# Side-chain replacements in a minibinder against a polyketide cyclase

The target is a polyketide cyclase, or possibly one domain of it: MAPITTSIDVDRPPAQVFAYVTDPTRFVEWQKGVVGGHMDGSGTPQVGEKCRTARRIGFAERSVTAELTHIDTPSTWGVHGVDGPIRAVVDVTVDPLDSAHRSRVTIAVDFVGHGIGKLLVPLAVRPQARKEMPRNLATLKQRLEAQPAQQN

The starting binder is an 80-residue helical minibinder: SIPAILLRLLVQAFADDAGSVPYYEAFLELIEELRREVKREIREEESKKRKAYLKKVLREFEDAYELIKREREEQKKKEA

This is the structural model for those sequences.
């Protein structure tokens, strides 16, 4: 199955957009259901580093771990889930638009089910992601455009 | 409703007791509830195209039920 891909245009420079969209400590601000997040390392993110998030699933909070698979600042970033029954594969692309102050954010998400998760990916997880990703990106745009514009 | 039951299935997938016999039993109960809800929607649906889609979805739930039933039986053998 093809990844679920969603794009939105943001009136901010690529470096500003990239820094925000790839910062797990900021995921709670724009991703519905995330209650916390961080990278295990300090300083500049490195491929192989763990990205840990806490997500509310129903009435419970569950930790989800992903691993950074690629990063090319300020353009591309990706992670893949390494635990749990449903593991996301996420690719973020930030493209400059017709000016240095506008960007297109594209997020592509796929899911790999393990065990019982194989049943839930097509039945629940992918349909919910299709519904929620455009809403999350709309919030992302809102948050970014409320920040002061950064100089290149 | 179908979205509510799907959420409960997702919660169950992440349960702390994953892989135990009670885990599979809870999953089977939720799938049975979902099957009943889908059947109700099929009876109420007027569109031939939408009804055919729902019947296809119902078949997928039936397949999932049988898979989880096998997983439960295998786990019972390990715990016996």
């Amino acid at each position: 199955m093809a990844p679920i891909t969603t794009s939105i245009d943001v009136d901010r420079p690529p470096a500003q957009v990239f820094a925000y969209v790839t910062d797990p400590t900021r995921f709670v601000e724009w991703q519905k259901g995330v209650v916390g997040g961080h990278m295990d390392g300090s300083g500049t993110p490195q491929v192989g580093e763990k990205c840990r998030t806490a997500r509310r699933i129903g009435f419970a909070e569950r930790s989800v771990t992903a691993e950074l698979t690629h990063i090319d600042t300020p353009s591309t970033w990706g992670v893949h889930g390494v635990d749990g029954p449903i593991r996301a594969v996420v690719d973020v692309t930030v493209d400059p638009l017709d000016s240095a102050h506008r960007s297109r954010v594209t997020i592509a998400v796929d899911f790999v089910g393990h065990g019982i998760g194989k049943l839930l990916v097509p039945l629940a997880v992918r349909p919910q992601a299709r519904k929620e990703m455009p809403r999350n990106l709309a919030t992302l745009k809102q948050r970014l455009e409320a920040q002061p514009a950064q100089q290149n | 409703s179908i979205p509510a039951i799907l959420l409960r299935l997702l919660v169950q997938a992440f349960a702390d007791d994953a892989g135990s016999v009670p885990y599979y039993e809870a999953f089977l109960e939720l799938i049975e509830e979902l099957r009943r809800e889908v059947k109700r929607e099929i009876r109420e649906e007027e569109s031939k195209k939408r009804k055919a889609y729902l019947k296809k979805v119902l078949r997928e739930f039936e397949d999932a039920y049988e898979l989880i039933k096998r997983e439960r039986e295998e786990q019972k053998k390990k715990e016996a």

The site is mostly hydrophobic. On one side, binder Leu10, Val11 and Phe14, all in helix 1, gather around target Ile57. Phe14 also reaches target Arg62, Pro85 and Ile86, and binder Asp16 forms a salt bridge with that arginine. On the other side, binder helices 2 and 3 cover a helical stretch of the target bearing Ile116, Leu119 and Leu123.

All structures and binding effects here are computed predictions, not experimental measurements. Every replacement is in the binder. Each candidate is made from the working design, meaning the best binder so far, and compared with it.

## Tryptophan in place of Leu10, glutamate in place of Asp16

In this variant, predicted recognition of the target is poorer than in the starting design. Leu10 rests against target Ile57 and Asp16 pairs with target Arg62, but the candidate has no reliable placement. Extra bulk or a longer acidic side chain could be responsible, and the two cannot be separated here.

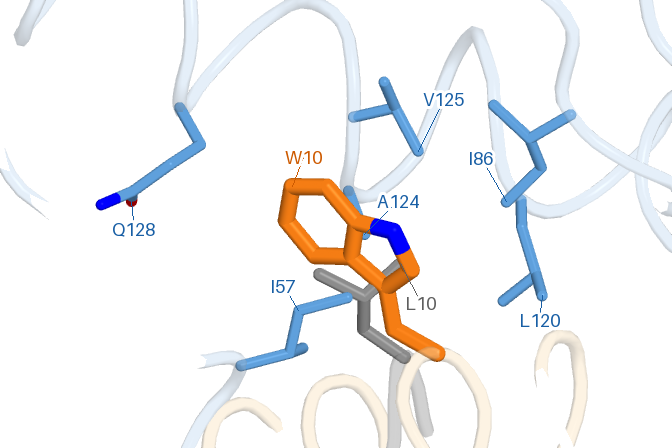
Tryptophan in place of Leu10, with the old side chain gray, the new one orange, and target Ile57, Leu120 and Gln128 among the residues in blue. In every panel, a dashed line is a polar contact in that particular model; the text goes by what most predictions agree on, which may be fewer bonds.

## Methionine in place of Glu71

Against the target, this candidate is predicted to perform worse than the working design. Glu71, in helix 3, has no lasting contact with the target, yet the methionine version cannot be placed with confidence. The contacts do not explain the loss.

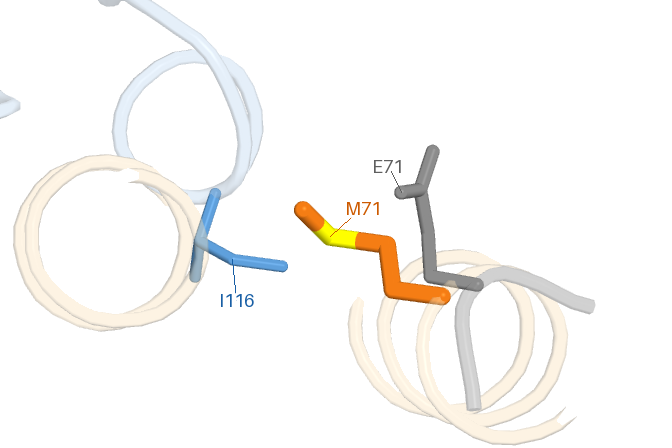
Methionine in place of Glu71, laid onto the working design's pose, with target Ile116.

## Tryptophan in place of Phe61

This replacement is expected to make the binder less sticky toward the target. Phe61, in helix 3, lies against target Leu123, and with tryptophan the binding arrangement becomes uncertain. Both residues are hydrophobic, so the larger ring system may simply be too much to accommodate.

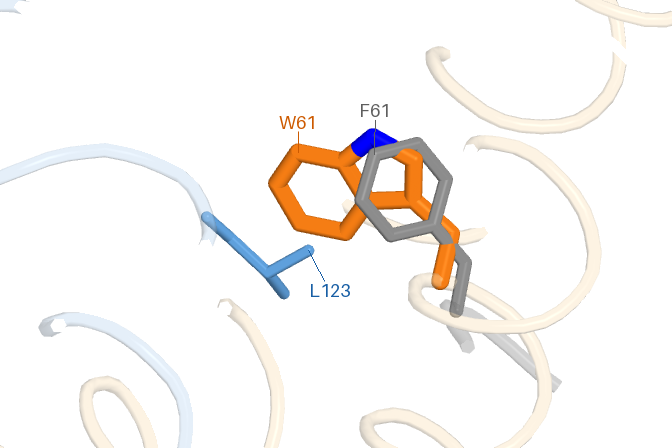
Tryptophan in place of Phe61, overlaid on the working design's pose, with target Leu123.

## Isoleucine in place of Tyr23

The prediction flags an affinity loss for this candidate. Tyr23, in helix 2, only grazes target Ile116, and the isoleucine version yields no dependable complex. So light a contact says little about the cause.

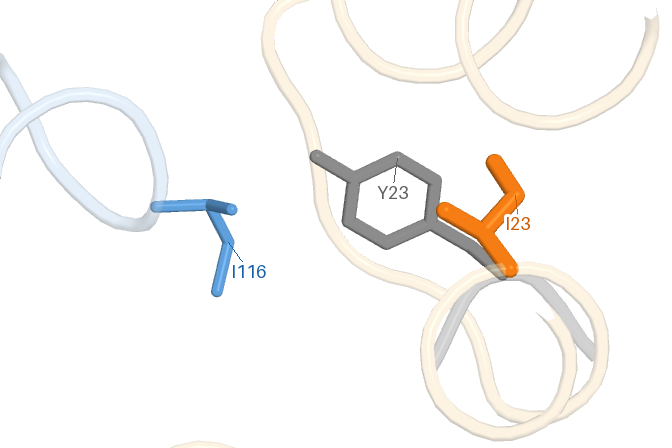
Isoleucine in place of Tyr23, laid onto the working design's pose, with target Ile116.

## Isoleucine in place of Val11, glutamine in place of Phe14

The sequence containing these replacements is predicted to bind the target more loosely. Val11 leans on target Ile57, while Phe14 touches target Ile57, Arg62, Pro85 and Ile86 and hydrogen-bonds to the arginine through its backbone. The candidate has no convincing bound position. Trading a well-surrounded ring for a polar amide is a plausible cause, though the larger residue at position 11 may contribute.

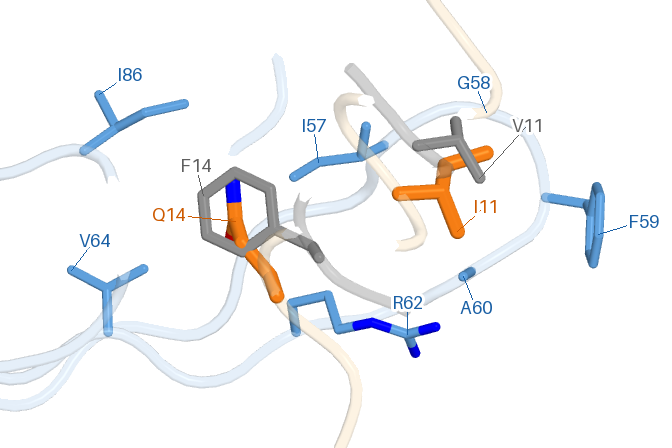
Glutamine in place of Phe14 and isoleucine in place of Val11, with target residues including Ile57, Arg62 and Ile86.

## Aspartate in place of Tyr24

Once aspartate is introduced here, the modelled interaction with the target weakens. Tyr24 has no steady target partner and the candidate has no trustworthy pose, so contacts offer no explanation. Aspartate is a poor helix former and might unsettle helix 2, where it sits.

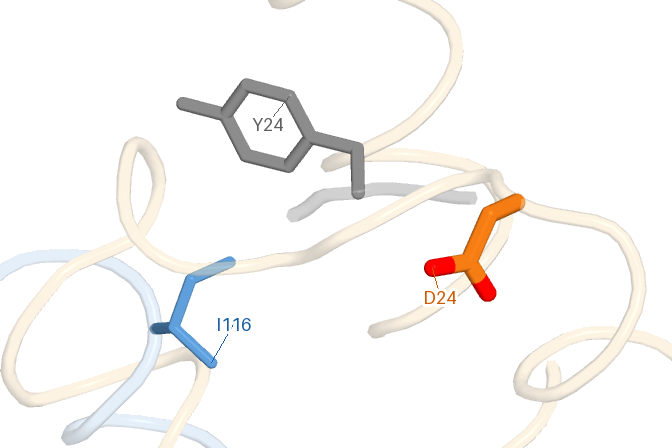
Aspartate in place of Tyr24, overlaid on the working design's pose, with target Ile116.

## Glutamate in place of Ala15

In the glutamate variant, computed recognition of the target is poorer than in the working design. Ala15 lies in the loop after helix 1 and brushes target Arg62. An acid near an arginine could in principle form a salt bridge, but no well-defined complex emerges to support one.

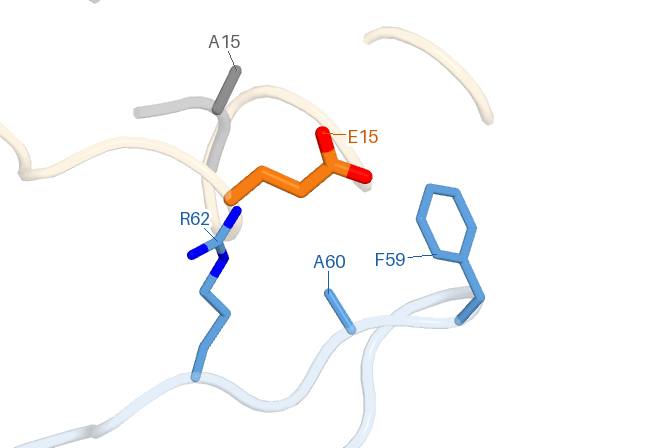
Glutamate in place of Ala15, with target Phe59, Ala60 and Arg62.

## Valine in place of Ala15, tyrosine in place of Phe61

This pair is predicted to perform worse against the target than the working design. Ala15 is just within reach of target Arg62 and Phe61 rests on target Leu123, while the new residues cannot be located reliably. A branched side chain may strain the loop, or the tyrosine hydroxyl may sit poorly against a hydrophobic surface. Neither replacement is tested alone.

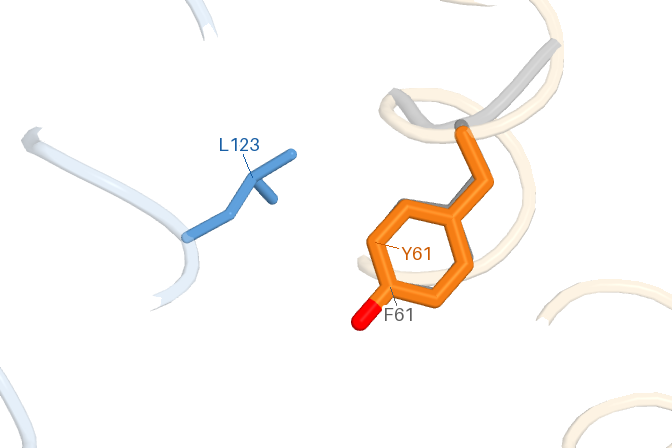
Tyrosine in place of Phe61, laid onto the working design's pose, with target Leu123.

## Tryptophan in place of Ala13

Tryptophan here renders the binder less sticky toward the target in the prediction. Ala13, in helix 1, makes glancing contact with target Pro85 and Leu120, and the candidate's placement is unresolved. A gap that a methyl group already reaches across may have no room for an indole.

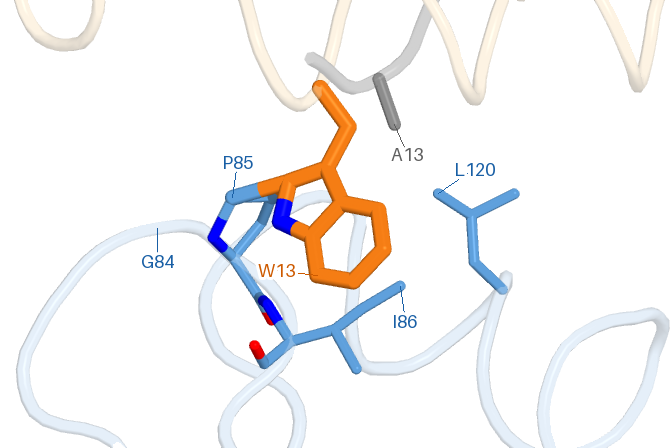
Tryptophan in place of Ala13, with target Gly84, Pro85, Ile86 and Leu120.

## Tyrosine in place of Leu6

The flag on this replacement is a predicted loss of affinity. Leu6, early in helix 1, skims target Leu123 and Ala124, whereas the tyrosine version settles into no clear arrangement. Those nonpolar neighbors may suit an aliphatic side chain better than a long ring with a polar tip.

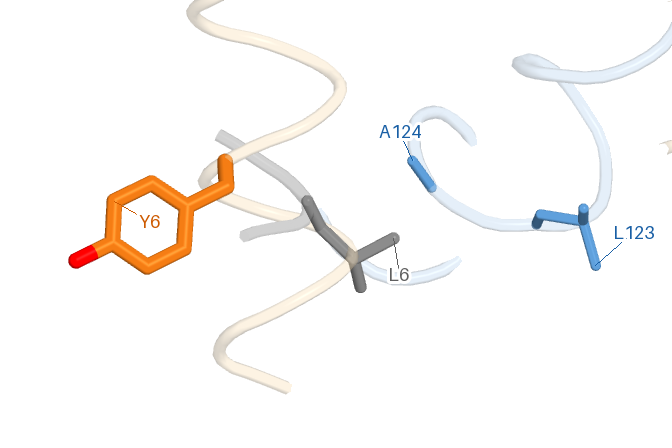
Tyrosine in place of Leu6, with target Leu123 and Ala124.

## Leucine in place of Ala15

The sequence with leucine at this position is expected to bind more loosely, so the starting sequence is still the working design. Alanine's faint contact with target Arg62 gives way to a complex too uncertain to interpret. Since both an acidic and a hydrophobic replacement lose ground on their own, the loop probably prefers a small residue here.

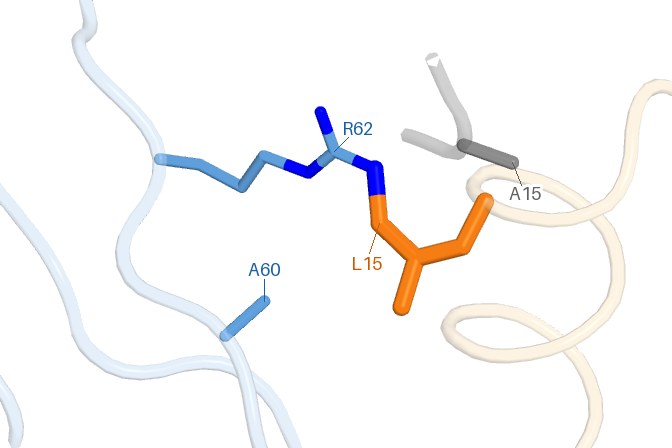
Leucine in place of Ala15, with target Ala60 and Arg62.

## Leucine in place of Phe27

Once leucine is introduced at position 27, the predicted interaction strengthens greatly, and this candidate becomes the working design. Like the phenylalanine before it, Leu27 reaches from helix 2 to target Ile116. The difference lies around it: binder Leu9 and Ile31 now also meet Ile116, and binder Leu67 settles against target Gly115. The smaller side chain seems to let all three helices close in on this part of the target.

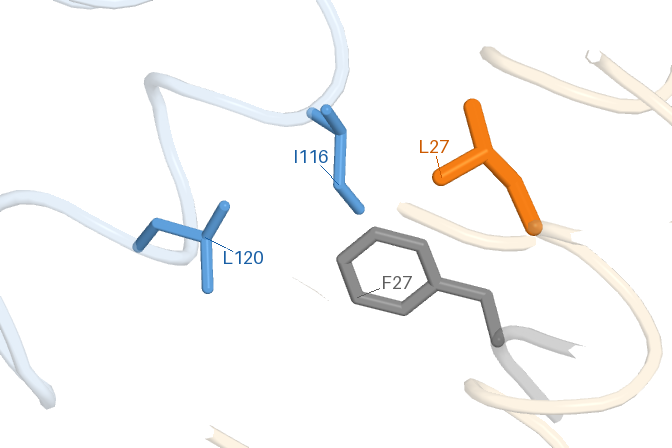
Leucine in place of Phe27, with target Ile116 and Leu120.

## Glutamine in place of Phe14

In this variant, predicted recognition is poorer than in the working design, which keeps Phe14. Glutamine preserves the backbone hydrogen bond to target Arg62 and still lies against Arg62 and Pro85, but it gives up the ring's contacts with target Ile57 and Ile86. Binder Leu10 also shifts from target Ile57 to Leu120. With this replacement now isolated, the likely lesson is that the backbone bond cannot make up for lost hydrophobic coverage at position 14.

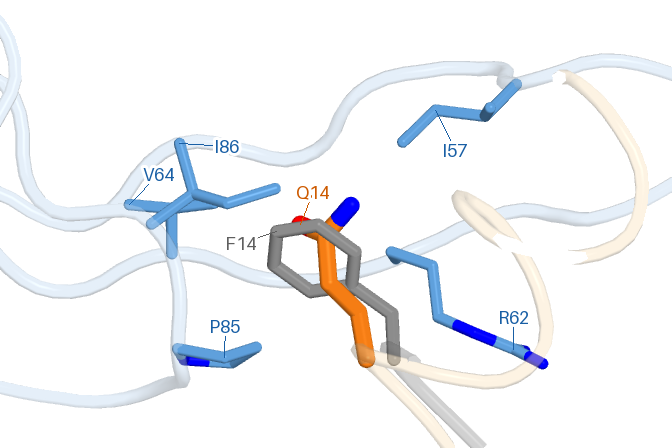
Glutamine in place of Phe14, with target Ile57, Arg62, Val64, Pro85 and Ile86.

## Glutamine in place of Leu7, tyrosine in place of Phe14

Against the target, this candidate is predicted to perform far better than the working design, and both replacements are carried forward alongside Leu27. Tyr14 retains the contacts with target Ile57, Arg62 and Pro85, as well as the backbone hydrogen bond to Arg62. Where phenylalanine lies against target Ile86, tyrosine hydrogen-bonds to that residue's backbone.

Earlier in helix 1, Leu7 touches target Gly58, but Gln7 has no lasting partner. Binder Asp16 regains the salt bridge with target Arg62 seen in the starting design, and binder Leu10 leaves target Ile57. A ring that keeps most of its packing and adds a hydrogen bond is an appealing explanation, but neither replacement is tested alone, so the gain belongs to the pair.

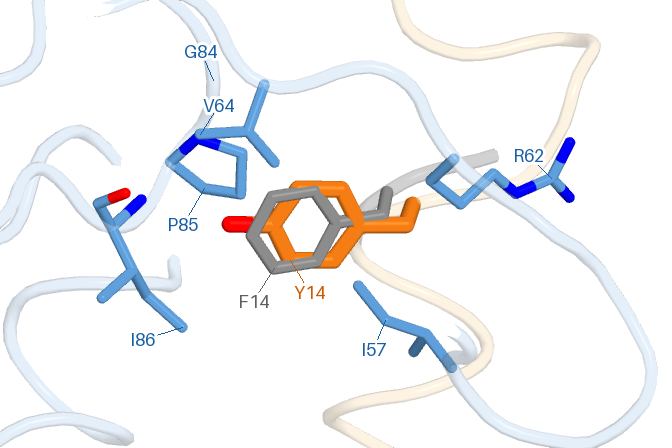
Tyrosine in place of Phe14, with target residues including Ile57, Arg62, Pro85 and Ile86.

## Arginine in place of Leu10, valine in place of Asp16

Together these replacements are computed to leave the binder less sticky toward the target, and neither is kept. Arg10 maintains the leucine's contact with target Leu120 and adds a hydrogen bond to target Gln128. In the loop, Val16 merely grazes target Arg62, and the salt bridge is gone. Losing the charge pair may outweigh the new hydrogen bond, although a charged arginine beside a hydrophobic patch could carry its own cost.

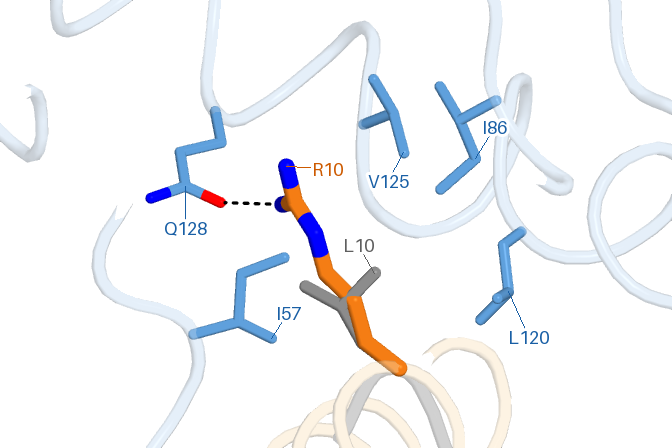
Arginine in place of Leu10, with target residues including Ile57, Leu120 and Gln128.

## Proline in place of Tyr14, valine in place of Ala15

The prediction flags a large affinity loss, and the working design stays as it is. Tyr14 ties together target Ile57, Arg62, Pro85 and Ile86, with Ala15 lightly touching Arg62, and the candidate has no credible bound pose. Proline removes the aromatic ring and its hydroxyl and may distort the end of helix 1. Valine could add to the damage by enlarging position 15.

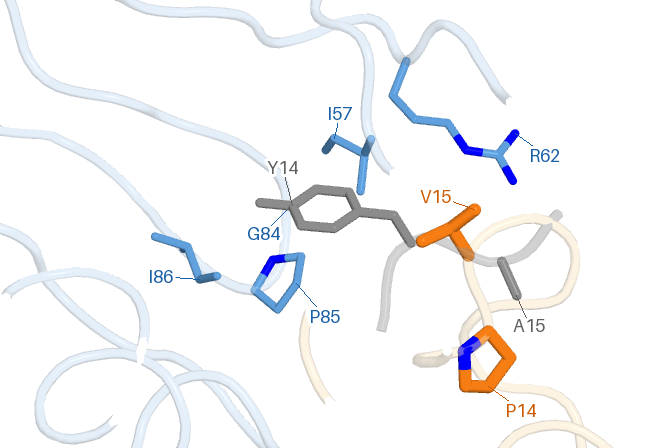
Proline in place of Tyr14 and valine in place of Ala15, laid onto the working design's pose, with target Ile57, Arg62, Gly84, Pro85 and Ile86.

## Valine in place of Phe61

The sequence containing this valine is predicted to bind the target more tightly and becomes the working design. Phe61 presses on target Leu119 and Leu123, whereas Val61 only skims Leu119. Elsewhere, binder Ile68 gains a contact with target Gly115, and binder Leu9 loses one with target Leu120. Less bulk may allow helix 3 to seat better overall, which would fit the earlier losses with tryptophan and with the pair that puts tyrosine here.

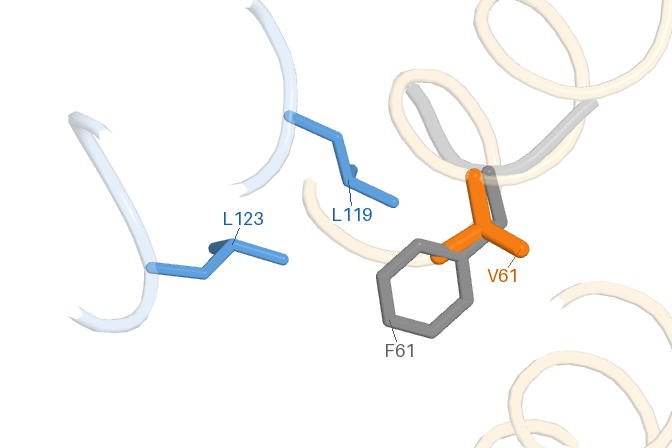
Valine in place of Phe61, with target Leu119 and Leu123.

## The design with Gln7, Tyr14, Leu27 and Val61

The best design overall carries these four replacements and is predicted to bind far better than the starting one: SIPAILQRLLVQAYADDAGSVPYYEALLELIEELRREVKREIREEESKKRKAYLKKVLREVEDAYELIKREREEQKKKEA

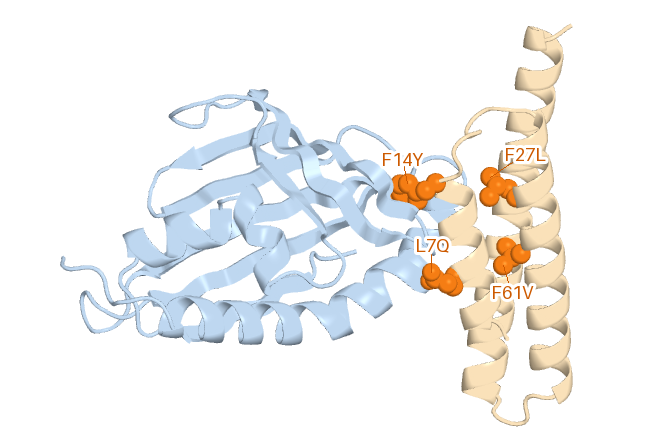
The whole final complex, with the target pale blue, the binder pale orange, and the side chains that differ from the start as orange spheres.

## What this target wants from a binder

The predictions favor an aromatic residue at binder position 14, lying against target Ile57, Arg62 and Pro85 with its backbone hydrogen-bonded to Arg62. Tyrosine, introduced together with Gln7, fares best, although its hydrogen bond to target Ile86 is not a steady feature of the final complex. Binder Val11 adds hydrophobic cover for target Ile57, and the acidic Asp16 pairs with target Arg62.

Along the target's helical stretch, they favor aliphatic side chains that fit together closely. Binder Leu9, Leu27, Ile31 and Ile68 surround target Ile116, while binder Leu67 and Ile68 cover target Gly115. Binder Ala64 meets target Leu119, and binder Leu6 and Val57 meet target Leu123. Leucine at 27 and valine at 61 each outperform phenylalanine, apparently because a smaller residue lets its neighbors reach the target.

The predictions argue against removing the aromatic ring at 14, enlarging Ala13 or Ala15, and putting tyrosine at 6 or tryptophan at 61. Both candidates that replace Leu10 and Asp16 together also lose ground. The replacements tried at Tyr23, Tyr24 and Glu71 are disfavored too, but contacts do not explain why, and they are tested only in the starting design, whose modelled binding seems easy to upset.